User: The target is a secretion system C-terminal sorting domain-containing protein from an Ignavibacteriota bacterium. Its strands and loops mix greasy side chains with charged ones, so how can a binder cover the former without stranding the latter away from water?

Target: MGKTMEEILPTEFQLKQNYPNPFKERTTIKFCVRDKARIGVEVFDSGRNKVETLVKEIKEAGTYKVEFNAKELANGIYFYRLQAGDFIETKKMVLLR

Starting minibinder, 84 residues: SEEDKRLAERLFRRIARRYKRLARRKERASPARKRRIQRRMNRLNRAAVAVADEYARFPLGLEGEGGLSEEFIEEIEEVIEEED

Predicted structure:
């Protein structure tokens, strides 16, 4: 019943674990938008410094992917955060090369 | 706590250093040795993820408090100190 619709249309805002993790150069971050909202996806280093803004725009309901490129970053633990209105979720990702 | 954060960062640096050394050795290894080294590197990958999972909360959002148990630390150190 709702199970099939959940896979097509997300029923919740959600931040998923990046893949691959650990990553060497590039990793994909997936997130779900329950309903139209201004979306922010940002990456921070372990010192809480912003490294990059991956998404900053209004998005319709749906499931999205964004790629993060390590470039010249040092091996370390990094954080990525989804903000969608009042929804905030943060996850960790590991750069190891 | 800040002490746990510093400990987790130290464990991660040790993992990364060992991982990098193994990656260099793998490049010049025979196929059989490459497989053994890769298995070690896979264990270090899992350890790195485990340390990241225990890392102190990200300050920009709501997160629960966590600490590093001595049992966890010993498990990570065992992986770090395995012989090639």
């Amino acid at each position: 019943m709702g199970k099939t619709m959940e896979e097509i249309l997300p029923t919740e805002f959600q931040l998923k674990q990046n893949y691959p993790n650990p990553f060497k150069e590039r990793t994909t971050i997936k997130f779900c938008v329950r309903d139209k909202a201004r979306i922010g996806v940002e990456v921070f280093d372990s010192g809480r410094n912003k490294v990059e803004t991956l998404v900053k725009e209004i998005k319709e309901a749906g499931t999205y992917k964004v790629e993060f490129n390590a470039k010249e970053l040092a091996n370390g633990i990094y954080f990525y955060r989804l903000q969608a209105g009042d929804f905030i979720e943060t996850k960790k990702m590991v750069l190891l090369r | 706590s800040e002490e746990d954060k510093r400990l987790a960062e130290r464990l991660f640096r040790r993992i990364a250093r060992r991982y990098k050394r193994l990656a260099r050795r793998k490049e010049r290894a025979s196929p059989a040795r490459k497989r053994r080294i890769q298995r070690r590197m896979n264990r270090l990958n899992r350890a790195a993820v485990a340390v990241a999972d225990e890392y102190a909360r990200f300050p920009l959002g709501l997160e629960g408090e966590g600490g590093l148990s001595e049992e966890f630390i010993e498990e990570i150190e065992e992986v770090i100190e395995e012989e090639d």

Model: That takes a match in both shape and polarity, which each swap probes. All structures and binding effects here are computed, not measured. Every step is compared with the incumbent, the best design so far. Initially that is the starting minibinder, which has no dependable predicted placement on the target.

User: What does p.Ala48Leu do?

Model: Binder Ala48 sits in helix 2, with no contacts that can be assigned. The swap is computed to be unfavorable. The complex stays uncertain with the larger leucine, so contacts offer no explanation.

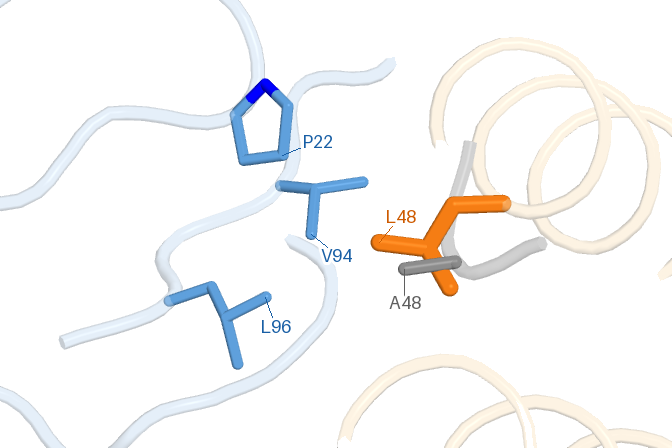
Binder swap p.Ala48Leu near target Pro22, Val94 and Leu96, with the old side chain gray, the new one orange and target residues blue. The close-ups each come from a single predicted structure, whose polar contacts are dashed; the text goes by what most predictions agree on, which may be fewer bonds.

User: And p.Phe12Asn, in helix 1?

Model: The partners of binder Phe12 are likewise unknown at this stage. This change is computed to be unfavorable, and the placement remains unresolved. Trading an aromatic ring for a small amide may remove useful nonpolar surface.

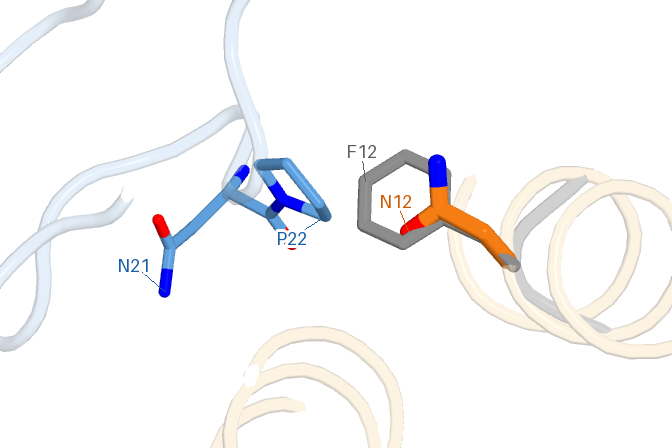
Swap p.Phe12Asn with target Asn21 and Pro22, the old binder overlaid on the new pose.

User: How does p.Ala48Ile fare?

Model: It replaces the same unplaced alanine, and the computed effect is unfavorable. No clear pose emerges. Since leucine and isoleucine both lose, the position may have little room, or may benefit from alanine's strong preference for helices.

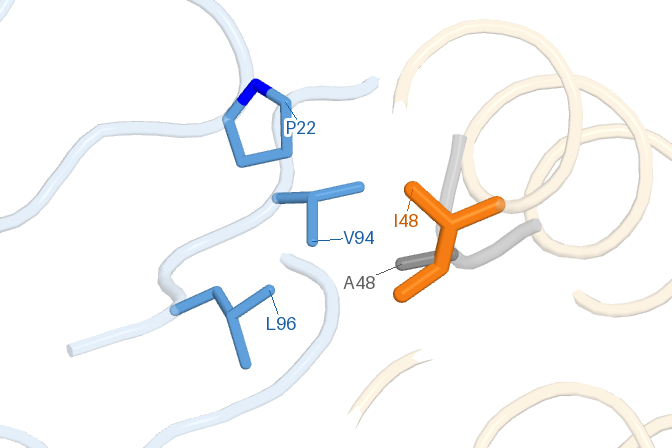
Swap p.Ala48Ile beside target Pro22, Val94 and Leu96.

User: What about p.Ser1Ala?

Model: Binder Ser1 lies in the loop at the chain's start, with no known partner. The swap is computed to be favorable and joins the incumbent. The binder now has a credible placement, yet Ala1 makes no consistent contact with the target. The contacts do not explain the gain, and any effect is presumably indirect.

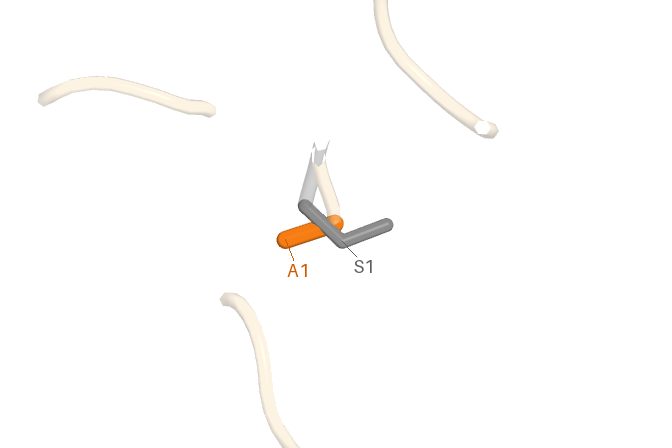
Swap p.Ser1Ala, the old binder overlaid on the new pose, with no target residue near enough to draw.

User: What happens with p.Asp53Asn?

Model: In the incumbent, Asp53 on helix 2 forms a salt bridge with target Lys92. Making it asparagine is computed to be unfavorable, and the placement becomes uncertain. The amide keeps roughly the same shape but has no charge, which suggests that the attraction to lysine matters.

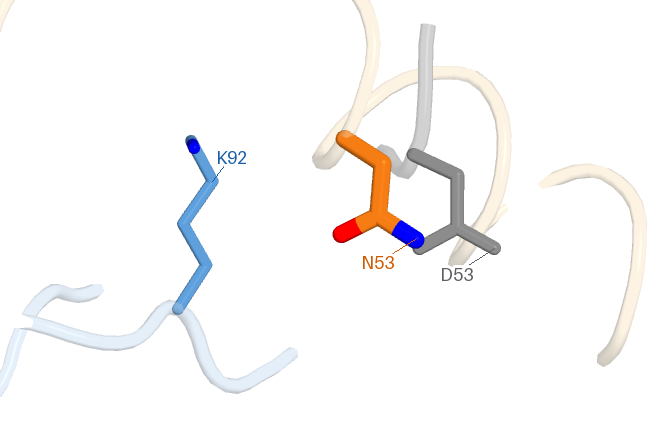
Swap p.Asp53Asn next to target Lys92.

User: And p.Val49Ala?

Model: Binder Val49, in helix 2, rests against Pro22 in a target loop. The result is computed to be strongly unfavorable, with no reliable pose left. Alanine lacks two of valine's methyl groups and probably cannot cover the proline's nonpolar ring as well.

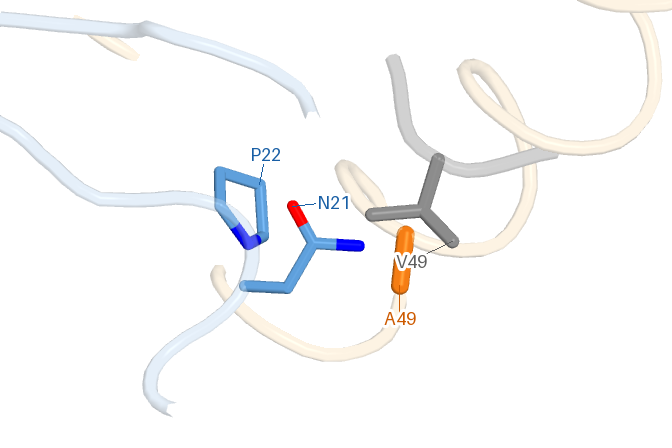
Swap p.Val49Ala with target Asn21 and Pro22.

User: How about p.Leu7Glu?

Model: Binder Leu7 belongs to helix 1 and has no lasting contact with the target. Glutamate here is computed to be unfavorable, and the pose loses definition. No lost target contact accounts for that, though the new charge might disturb the binder's own packing.

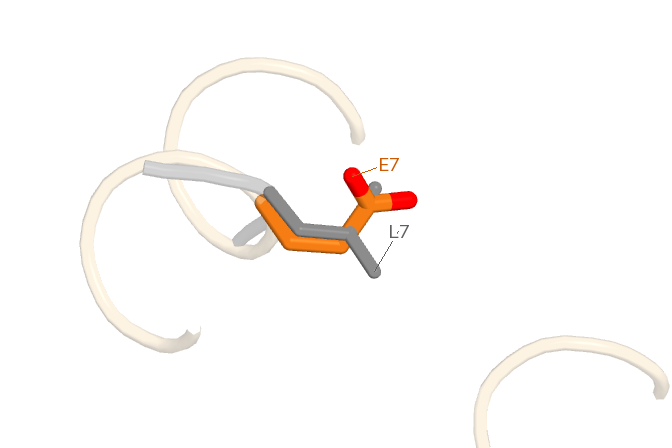
Swap p.Leu7Glu, with no target residue within drawing range.

User: What comes of p.Asn45Leu?

Model: Binder Asn45 lies one helical turn from Val49 and also leans on target Pro22. The swap is computed to be unfavorable. No trustworthy placement remains, so leucine's contacts are unknown. A greasier side chain might seem suited to proline, but asparagine's compactness or polarity may fit this spot better.

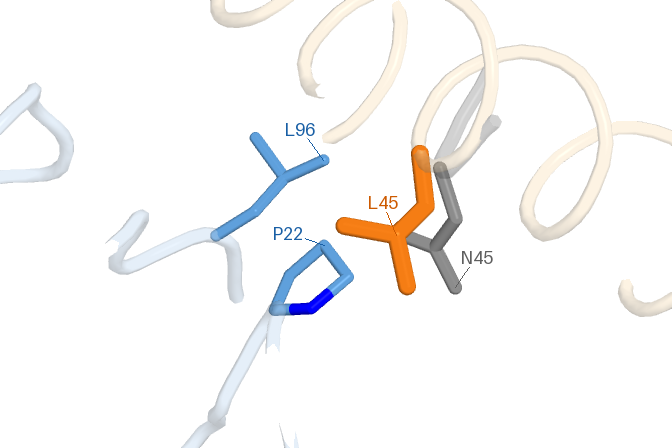
Swap p.Asn45Leu near target Pro22 and Leu96, the variant overlaid on the earlier pose.

User: What does p.Ala52Ser do?

Model: Binder Ala52, in helix 2, nestles against the target strand residues Ile77 and Lys92. The computed effect is strongly unfavorable, and the binder's position is no longer clear. Serine adds only a hydroxyl, but burying that group against isoleucine without a hydrogen-bond partner would be costly.

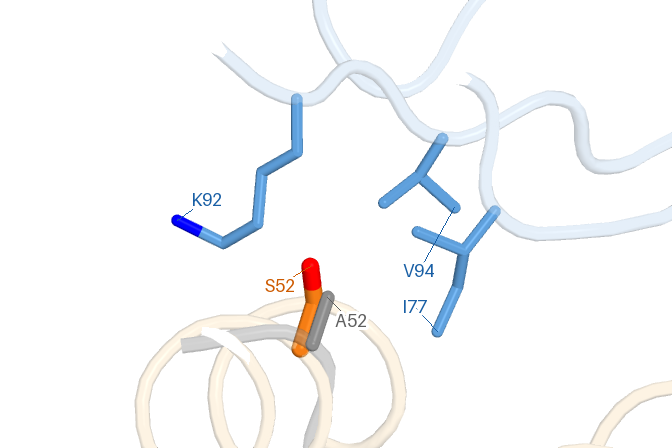
Swap p.Ala52Ser with target Ile77, Lys92 and Val94, the variant overlaid on the earlier pose.

User: And p.Ala16Leu?

Model: Binder Ala16, in helix 1, just grazes target Asn75 and Leu96. Enlarging it is computed to be very unfavorable and leaves the pose unsettled. A light contact need not mean spare room: leucine may push the helix away from these loops.

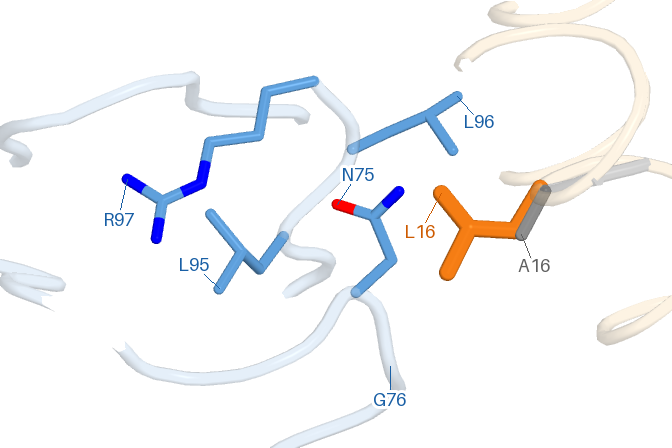
Swap p.Ala16Leu among target Asn75, Gly76, Leu95, Leu96 and Arg97, the variant overlaid on the earlier pose.

User: What is the effect of p.Asp53Ser?

Model: This again replaces the aspartate paired with target Lys92. Serine is computed to be strongly unfavorable, with no dependable placement. Both neutral replacements lose, consistent with a need for negative charge. Serine's larger penalty may reflect its shorter reach.

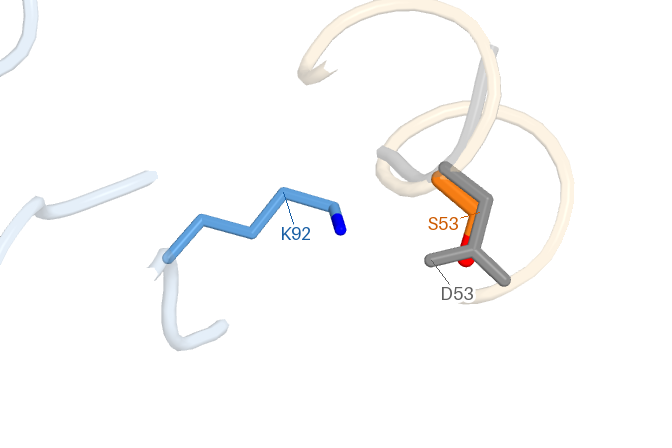
Swap p.Asp53Ser beside target Lys92, the variant overlaid on the earlier pose.

User: How does p.Tyr55Leu fare?

Model: Binder Tyr55, in helix 2, lies against Ile77 and Phe79 on a target strand. The change is computed to be heavily unfavorable, and the pose becomes doubtful. Leucine is hydrophobic too, so this patch probably calls for the reach and flat face of a ring.

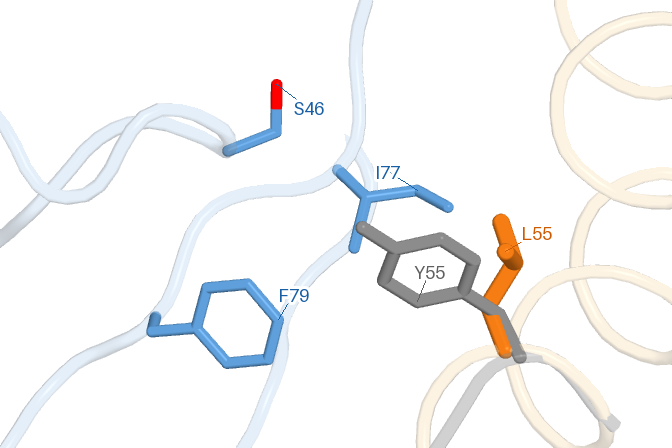
Swap p.Tyr55Leu with target Ser46, Ile77 and Phe79, the variant overlaid on the earlier pose.

User: What about p.Asn45Met?

Model: The incumbent still has Asn45 against target Pro22. Methionine is computed to be strongly unfavorable, and the complex is left unresolved. Flexibility evidently does not rescue a larger nonpolar side chain here. Together with leucine, this suggests a preference for something compact or polar, without separating the two.

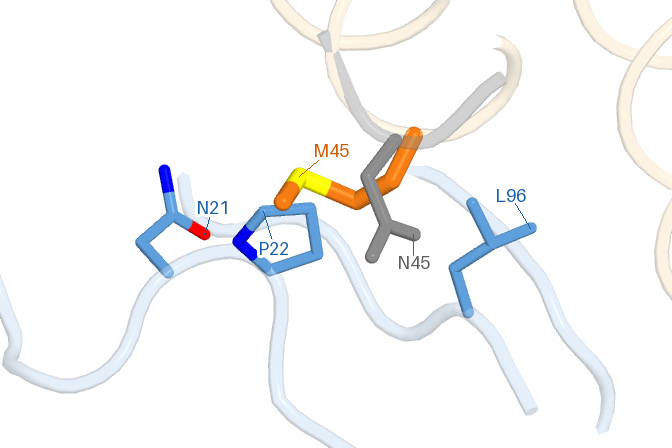
Swap p.Asn45Met near target Asn21, Pro22 and Leu96, the variant overlaid on the earlier pose.

User: And p.Tyr19Phe?

Model: Binder Tyr19, in helix 1, sits against Leu96 and Arg97 at the target's C-terminal end. Removing its hydroxyl is computed to be very unfavorable, and no clear placement survives. The hydroxyl may suit the polar surroundings of the arginine, but no hydrogen bond is identified, so the contacts leave the size of the loss unexplained.

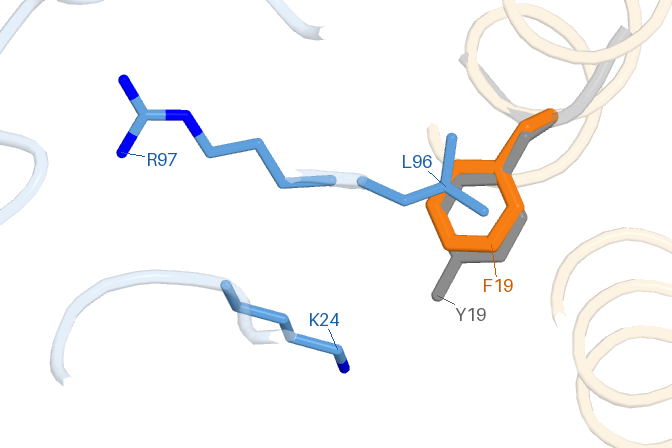
Swap p.Tyr19Phe with target Lys24, Leu96 and Arg97, the variant overlaid on the earlier pose.

User: What happens with p.Tyr55Ser?

Model: This replaces the tyrosine covering target Ile77 and Phe79. The computed outcome is strongly unfavorable, again without a reliable pose. Serine offers a hydroxyl but no ring, and probably leaves the greasy patch exposed. That agrees with the leucine result.

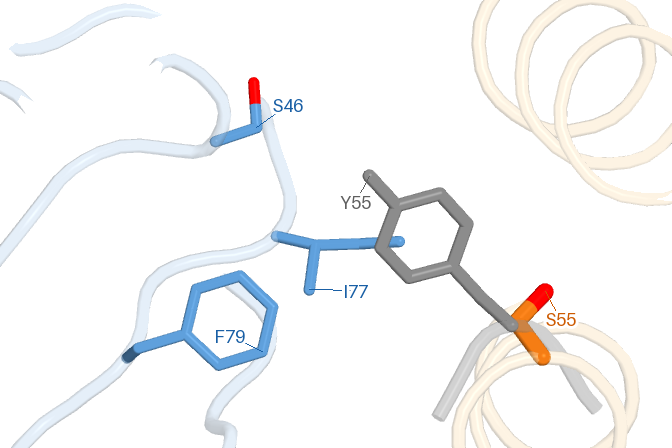
Swap p.Tyr55Ser beside target Ser46, Ile77 and Phe79, the variant overlaid on the earlier pose.

User: How about p.Ala56Asn?

Model: Binder Ala56, in helix 2, lightly brushes target Lys92. The swap is computed to be strongly unfavorable, and the placement turns uncertain. Asparagine is larger, more polar and less suited to a helix, and any of those could hurt where the helix passes close to the target.

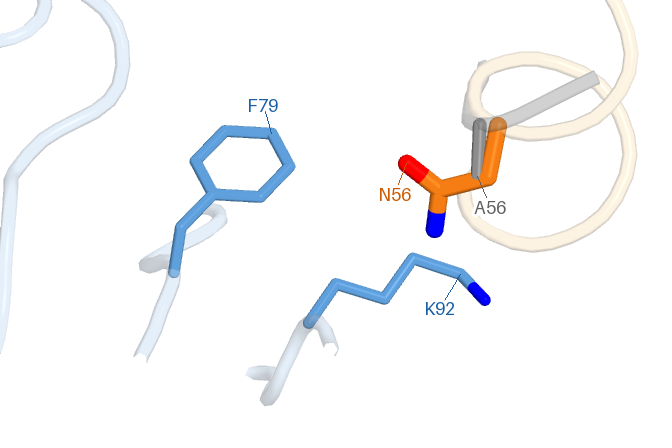
Swap p.Ala56Asn with target Phe79 and Lys92, the variant overlaid on the earlier pose.

User: What comes of p.Pro59Val?

Model: Binder Pro59, in helix 2, has no persistent target contact. Valine is computed to be strongly favorable and is carried into the incumbent alongside Ala1. Val59 makes a backbone hydrogen bond to target Arg48 and settles against Phe79. Its neighbours gain too: binder Tyr55 now reaches target Ser46, and binder Leu60 meets target Phe79 and Thr90. Proline restricts the backbone and lacks an amide hydrogen, so replacing it probably lets this stretch lie closer to the target.

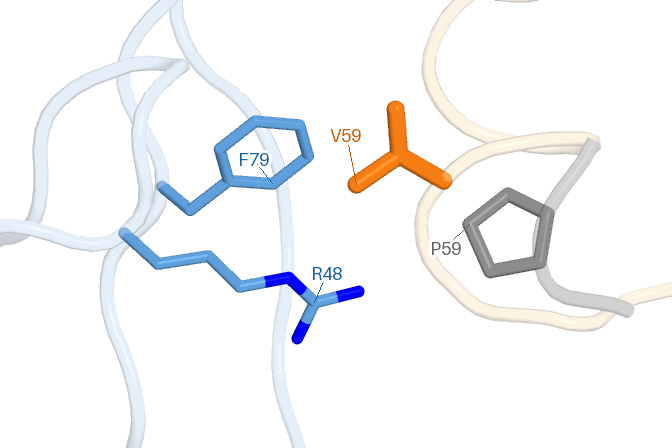
Swap p.Pro59Val with target Arg48 and Phe79, the old binder overlaid on the new pose.

User: And p.Tyr55Phe?

Model: Binder Tyr55 now contacts target Ser46, Ile77 and Phe79. Dropping its hydroxyl is computed to be favorable, and the swap is kept. Phe55 retains all those partners, while binder Val59 adds packing against target Arg48. The ring seems to be what counts, and the hydroxyl may be awkward to bury. The same swap loses at binder position 19, in an earlier incumbent, so its value appears to depend on the surroundings.

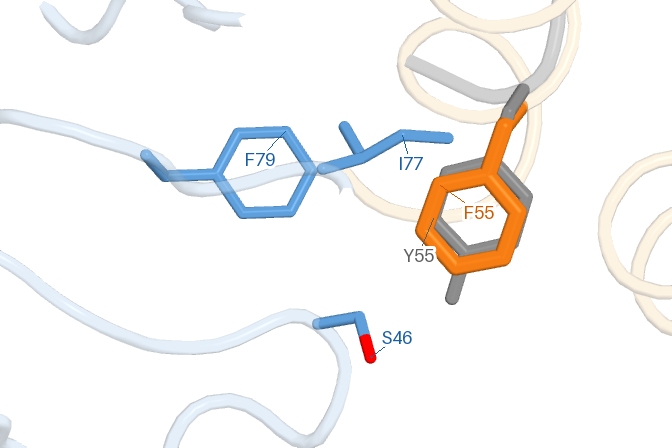
Swap p.Tyr55Phe against target Ser46, Ile77 and Phe79.

User: Which design comes out best, and what does this target want from a binder?

Model: The best carries p.Ser1Ala/p.Pro59Val/p.Tyr55Phe. It is computed to be far more favorable than the start, with a confidently predicted interface.

Final minibinder: AEEDKRLAERLFRRIARRYKRLARRKERASPARKRRIQRRMNRLNRAAVAVADEFARFVLGLEGEGGLSEEFIEEIEEVIEEED

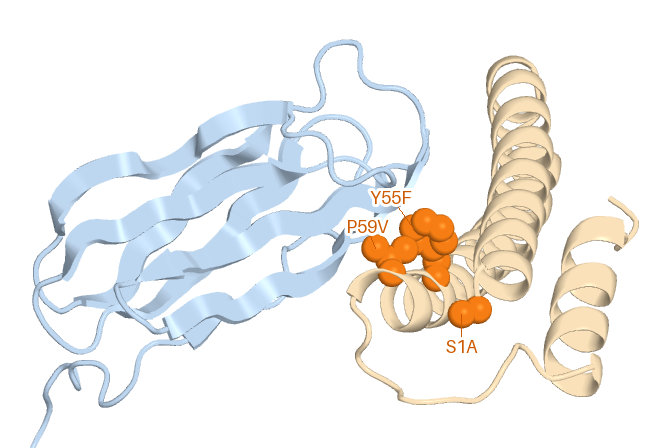
The whole final complex, target pale blue and binder pale orange, with side chains that differ from the start as orange spheres.

The predictions favor a mostly nonpolar helix 2 face laid over target Ile77 and Phe79. On the binder, that means an aromatic ring at 55, preferably phenylalanine, with small alanines at 52 and 56. Val59 and Leu60 extend the cover toward target Arg48 and Thr90, although position 60 is never varied. Binder Asp53 supplies a negative charge for target Lys92, while binder Val49 and the compact, polar Asn45 meet target Pro22.

On helix 1, the predictions favor Phe12, which ends up against target Gly76, Ile77 and Val94, and Tyr19, hydroxyl included, against target Leu96 and Arg97. They also prefer Ala1 and Leu7, for reasons the contacts do not reveal.

They argue against proline at binder position 59, neutralizing 53, shrinking 49, and losing the ring at 12 or 55. They likewise disfavor polar replacements at 52 and 56, and larger greasy side chains at 16, 45 and 48.